The target was RuvA, a bacterial subunit of the Holliday junction branch migration complex: MIAYLHGELKTKSSEQIVIDIHGVGYLVFIPLSTFYQLPEVGKEVRLFISTVIRDSSWQLFGFCSIEEKELFELMLGVSKIGPRLARNILSHISAEELRLAILSQDVARVRSVPGIGDKTARRLILELKDKVFPKRENANSITAAGSTGQKQTTEGEEAKRPEVWLSDRDRVASDAVEALISLGYSRLQAERAVNQVFFGAGEQLSIEELIKKALNRLAG

The starting design was a 65-residue minibinder: SFMDRFAGQDLTYYELDYKLSVLERWFAKKRERYRRGNISEREYRAAYRAYLRDYAQVARAQAAQ

Backbone model:
């Protein structure tokens, strides 16, 4: 899976961009909130990335903040919410406003998004209220796009704190690997099994489901 | 002996599934306490790692059935 992209912005539109990294052009779908924060074409850009697998295709979705990526991935776990609708929600409600609406169960706020009906708004709130938390002590101090002007983020500190750069989905994958390592599997075995489960899944998996499916692949 | 074979297989799976449900409920209480600010992030992450280790151990036992 791709956790982030850092490269040159080659094209941009309100719905998608191309990021060039050493001659590889990545097509990335974005919400309007990310579009308005992008630099001019030709400038350096860093985005948090969610990889979405549907049928026989892979799509990359990009975000200026880890909070947006986290909410996007949580919404993909909600029945009747696909990546197009999740992107549309983030185009009309900020990540902070959406988190507050979920925690306060503000159906009217979520319904305000074009394409969201009452049933979908209530389902989103119901299914996410136990998965969305008050701001963490460290999570809100760091944004990928807002801090790209500084090269003072050292490789050593980022290596010591990979969770700062990762969404909950990426953290779930890392945590599943560590759980498998604790059972005696090698890191290579664990990573391969977890990645194979992600490649085979068209939806977001709970960490419990991921562990079970990875264990089945390691047994086989 | 035929009924014993099926009963033993079902009971073992049911027992492991019950243990998973107990683990899930235990961790749900830890998550709620973290949400309310009653335990630190350090304590929550330690509980999370312990939960995942124990979950994976039981899940591996289920996969061997």
């Amino acid at each position: 899976m791709i956790a982030y992209l850092h490269g040159e912005l080659k094209t941009k539109s309100s719905e998608q961009i191309v990021i060039d990294i050493h001659g590889v052009g990545y097509l990335v779908f974005i919400p309007l909130s990310t579009f308005y924060q992008l630099p001019e074409v030709g400038k350096e850009v860093r985005l948090f990335i969610s990889t979405v697998i549907r049928d026989s295709s892979w799509q990359l979705f990009g975000f200026c903040s880890i909070e947006e990526k986290e909410l996007f991935e949580l919404m993909l776990g909600v029945s009747k919410i696909g990546p197009r609708l999740a992107r549309n929600i983030l185009s009309h409600i900020s990540a902070e406003e959406l988190r507050l609406a979920i925690l306060s169960q503000d159906v009217a706020r979520v319904r305000s998004v074009p394409g969201i009906g009452d049933k979908t708004a209530r389902r989103l709130i119901l299914e996410l209220k136990d998965k969305v938390f008050p701001k963490r002590e460290n999570a809100n101090s760091i944004t990928a796009a807002g801090s790209t002007g500084q090269k003072q983020t050292t490789e050593g500190e980022e290596a010591k704190r990979p969770e700062v750069w990762l969404s909950d989905r990426d953290r779930v994958a890392s945590d599943a690997v560590e759980a498998l390592i604790s059972l005696g599997y090698s890191r290579l075995q664990a990573e391969r099994a977890v990645n194979q489960v992600f490649f085979g899944a068209g939806e977001q998996l709970s960490i419990e489901e991921l562990i079970k499916k990875a264990l089945n692949r390691l047994a086989g | 002996s035929f009924m014993d074979r099926f009963a033993g297989q079902d009971l073992t799976y049911y027992e492991l599934d019950y243990k998973l449900s107990v683990l899930e409920r235990w961790f749900a209480k830890k998550r709620e306490r973290y949400r309310r600010g009653n335990i630190s992030e350090r304590e929550y992450r330690a509980a999370y790692r312990a939960y995942l280790r124990d979950y994976a151990q039981v899940a591996r036992a289920q996969a061997a059935q």

All structures and effects on binding described here were predicted by computation, and none came from experiment.

The starting binder met RuvA through helix 3. Its Y48 and Y51 hydrogen-bonded to target D175 and E208, respectively, while L52 lay against target D175 and I207, and Y55 against E208 and K212. Farther along the helix, binder R53 touched target S182, A56 rested on L183, and R60 contacted L183 and L215 and hydrogen-bonded to the L183 backbone. Each mutant was made from and compared with the best design so far, called the reference.

The mutant R45N/R49K was neither favored nor disfavored by the calculation, so the starting design remained the reference. Both positions lay on helix 3, but neither held a lasting contact with RuvA before or after substitution, although the pose shifted.

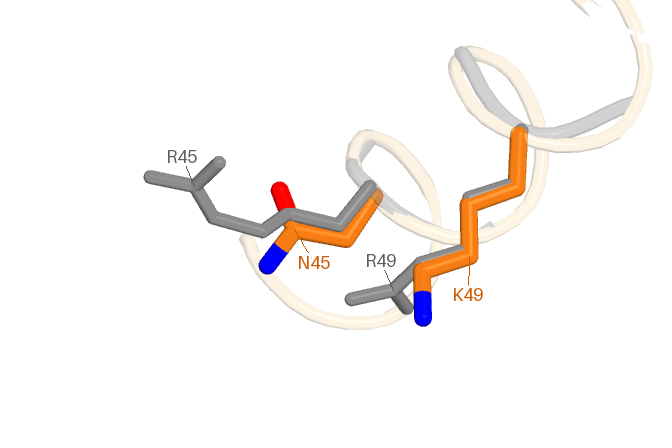
R45N/R49K, with old side chains in gray and new ones in orange; target residues, otherwise blue, are too distant to appear. Throughout, dashed lines are the polar contacts of just the one model drawn; only those that persist from model to model count as bonds in the text.

Q57E/A63L was favored and became the reference. On helix 3, Q57 had only grazed target L183, and A63 had only grazed N216. In the new, different pose, E57 packed against L183, and L63 against L215 and N216. A leucine plausibly covered this partly nonpolar patch better than an alanine could, but the contributions of the two substitutions were not separated.

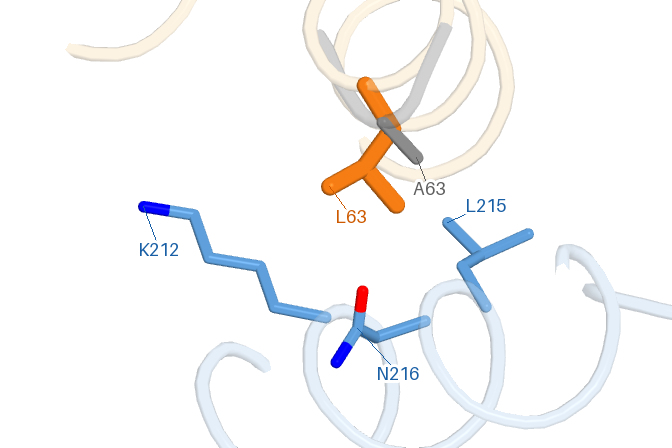
A63L beside target K212, L215 and N216.

The calculation strongly disfavored Y51R/Y55I. In the reference, binder Y51 hydrogen-bonded to target E208, while Y55 lay across E208 and K212 and hydrogen-bonded to the lysine. The mutant could not be placed reliably on the target. Tyrosine can both cover the carbon stems of charged side chains and bond to their tips, a combination probably lost here.

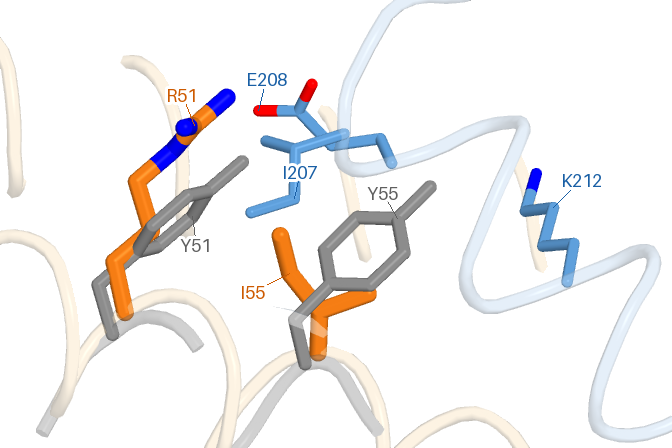
Y51R/Y55I laid onto the reference pose, with target I207, E208 and K212.

F2W/L11Q made little difference to the calculation and was not kept. The pose moved, but position 2 in helix 1 and position 11 in the following loop had no persistent target partner with either side chain.

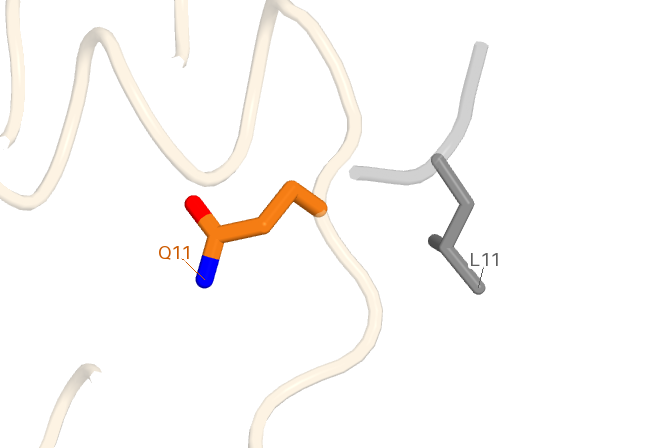
L11Q, with no target residue near enough to draw.

F6Y also came out level with the reference and was set aside. The binder adopted a different pose, yet neither aromatic ring at this helix 1 position engaged RuvA consistently.

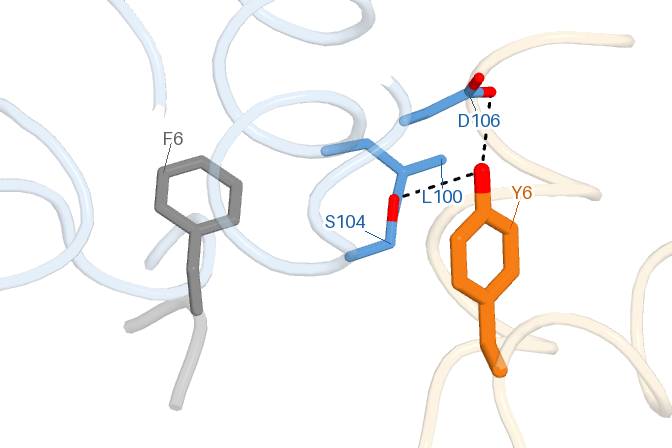
F6Y with target L100, S104 and D106.

A56M was heavily disfavored. The alanine's methyl group had sat against target L183, and with methionine no dependable pose emerged. As a single substitution, it suggested that helix 3 approached the target too closely here to admit a long side chain, even a hydrophobic one.

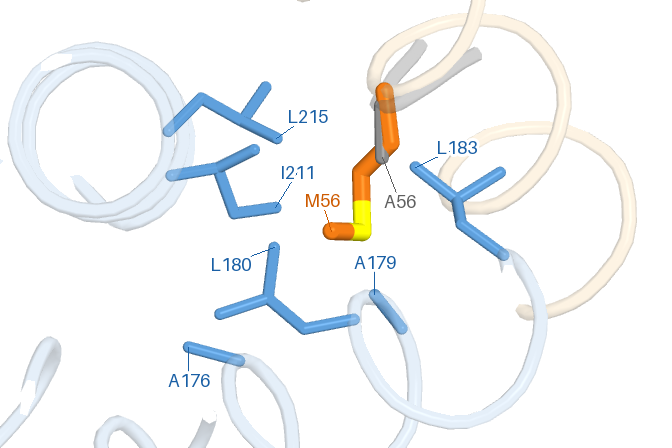
A56M laid onto the reference pose, among target A179, L180, L183, I211 and L215.

The calculation disfavored R35H/R60S. Position 35 on helix 2 had no stable contact in either form. Binder R60 had touched target L183, Y185 and L215 and hydrogen-bonded to the L183 backbone, whereas S60, in a shifted pose, reached only L215. Losing the arginine's reach was the likelier cause, though it was not tested alone.

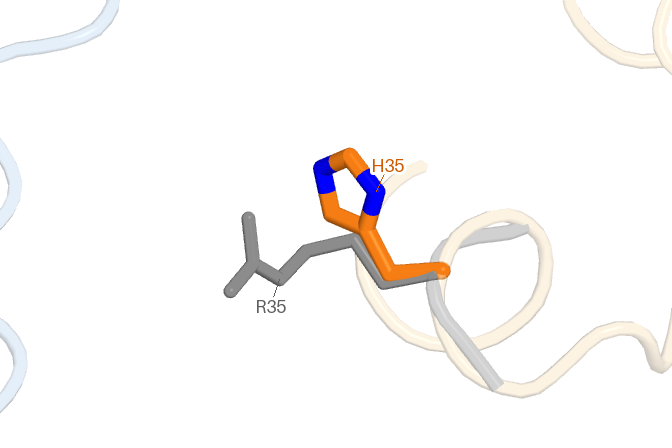
R35H, with no target residue within drawing distance.

Y55K was disfavored by a wide margin. It removed the ring that had lain on target E208 and K212, and the binder's placement became uncertain. Lysine might in principle have paired with E208, but it offered no flat surface and brought positive charge near K212. Replacing Y55 was thus enough to disrupt the modelled interface even with Y51 intact.

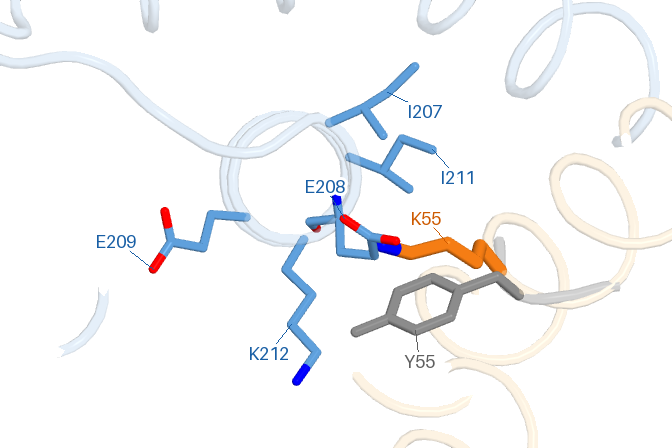
Y55K laid onto the reference pose, near target I207, E208, I211 and K212.

The calculation was indifferent to Y14T, and the reference stood. Despite a different pose, neither residue at this helix 2 position kept in contact with the target, which may explain why this tyrosine was dispensable.

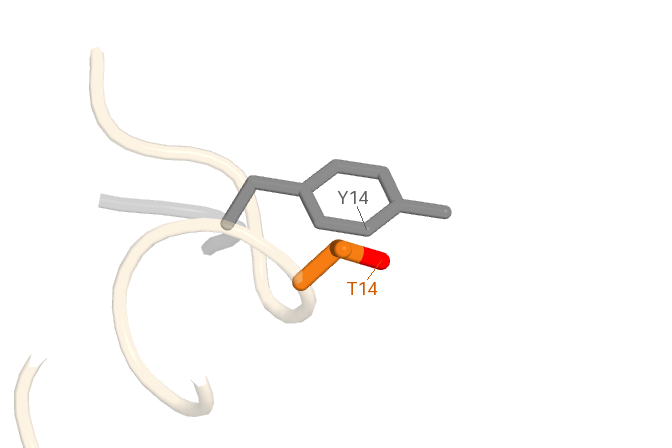
Y14T, with no target residue close enough to show.

Y18K/A56D was strongly disfavored. Binder Y18 on helix 2 had made no regular contact, while A56 had rested on target L183, and the mutant found no reliable pose. The probable cost was placing a carboxylate against a nonpolar surface, although a contribution from Y18K could not be excluded.

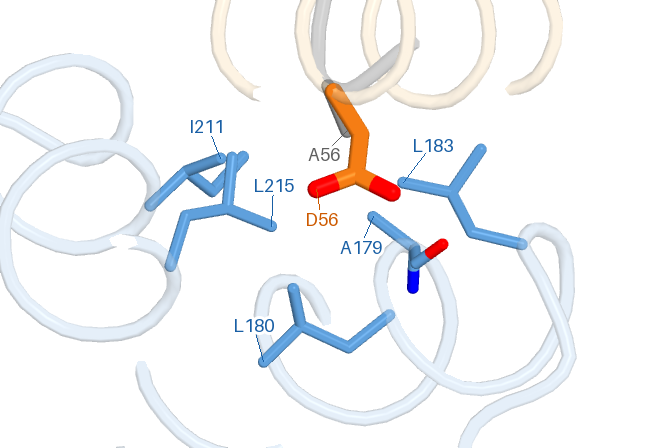
A56D laid onto the reference pose, facing target A179, L180, L183, I211 and L215.

W26R/E41R was favored by the calculation and carried forward. Neither position 26 on helix 2 nor position 41 on helix 3 held a target contact before or after. However, the pose shifted, and binder R45 gained a salt bridge to target D175. The added positive charge may have suited nearby acidic residues, but direct contacts did not explain the gain or assign it to either substitution.

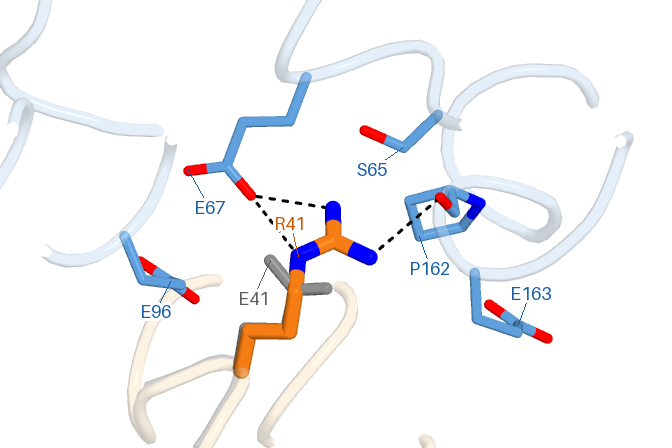
E41R with target S65, E67, E96, P162 and E163.

Against this reference, L52I/A56E was sharply disfavored. Binder L52 had fitted against target D175, I207 and I211, and A56 against L183; the mutant had no trustworthy placement. Isoleucine's branching may have spoiled the fit, and glutamate, like methionine and aspartate before it, was probably too large for position 56.

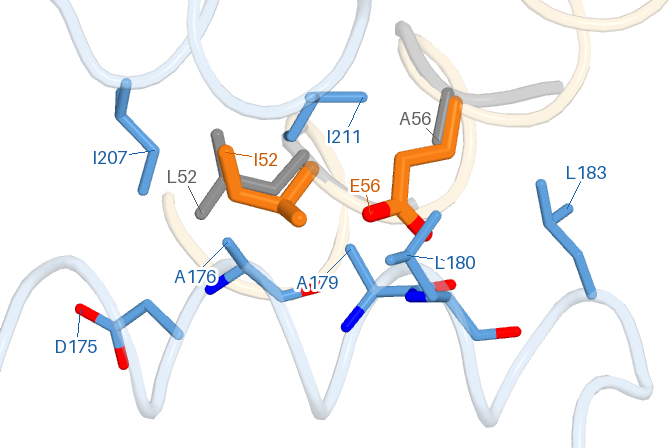
L52I/A56E laid onto the reference pose, with target D175, L183, I207 and I211.

Y55A/E57K was also strongly disfavored. The substitutions removed the tyrosine that had contacted target E208 and K212 and reversed the charge of the residue lying on L183, leaving the pose unresolved. Given the result of Y55K, losing the ring could have sufficed, so the effect of E57K remained unknown.

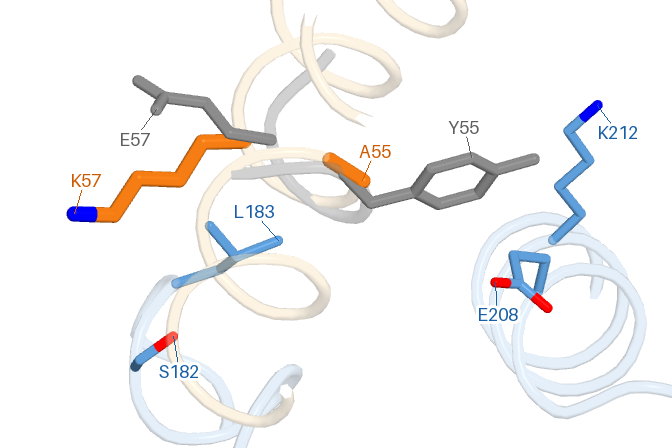
Y55A/E57K laid onto the reference pose, beside target S182, L183, E208 and K212.

The calculation strongly favored K19L, which became the reference. The lysine on helix 2 had lacked a stable partner, whereas leucine packed against target L103. The pose shifted, and binder R5 on helix 1 gained a salt bridge to target E97, a contact with L100 and a hydrogen bond to S104. Matching one leucine to another apparently let a second part of the binder settle onto RuvA.

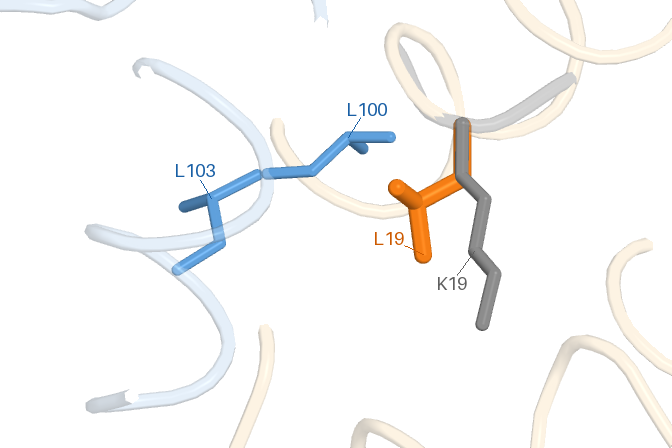
K19L next to target L100 and L103.

Y34A/L63E was heavily disfavored and was not retained. Binder L63 had packed against target L215 and N216, but in a different pose E63 only brushed R217. On helix 2, A34 touched target P162, where Y34 had had no lasting contact. A charge at position 63 probably suited L215 poorly, though either substitution could have contributed.

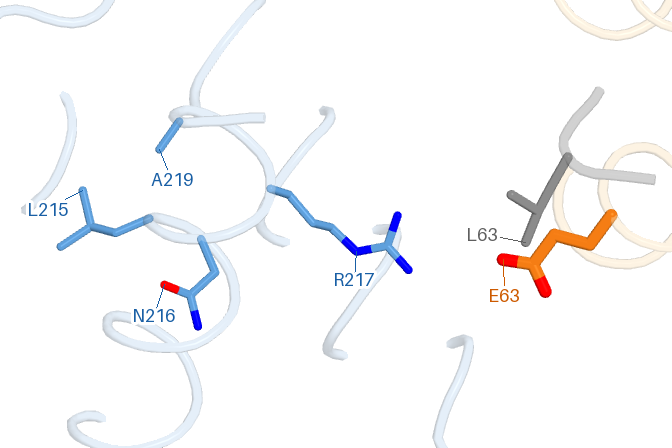
L63E with target L215, N216, R217 and A219.

The best design overall carried K19L/W26R/E41R/Q57E/A63L and was strongly favored over the start, with a confidently predicted interface: SFMDRFAGQDLTYYELDYLLSVLERRFAKKRERYRRGNISRREYRAAYRAYLRDYAEVARAQLAQ

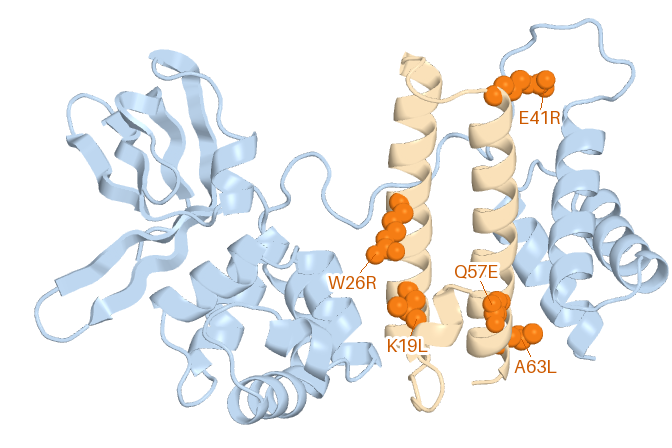
The final complex, with RuvA in pale blue, the binder in pale orange and side chains that differ from the start as orange spheres.

Taken together, the predictions favored a binder that covered two patches of RuvA. On the first, helix 3 presented tyrosines at 51 and 55 to target E208 and, for Y55, K212. It also placed leucine at 52 against target I207 and I211, a small alanine at 56 against L183, a long arginine at 60 across L183, Y185 and L215, and leucine at 63 against L215 and N216.

On the second patch, the predictions favored a nonpolar center with charged edges. Binder L19, joined in the final model by F6 and V22, covered target L100 and L103. Around them, binder R5, R25 and R26 formed salt bridges with the acidic pair E96 and E97, and binder E15 paired with target K129, although only L19 was shown to help by a single substitution. The mutants that the predictions disfavored had enlarged or charged position 56, removed the ring at 55 or, alongside another substitution, shortened R60 or put an acid at 63.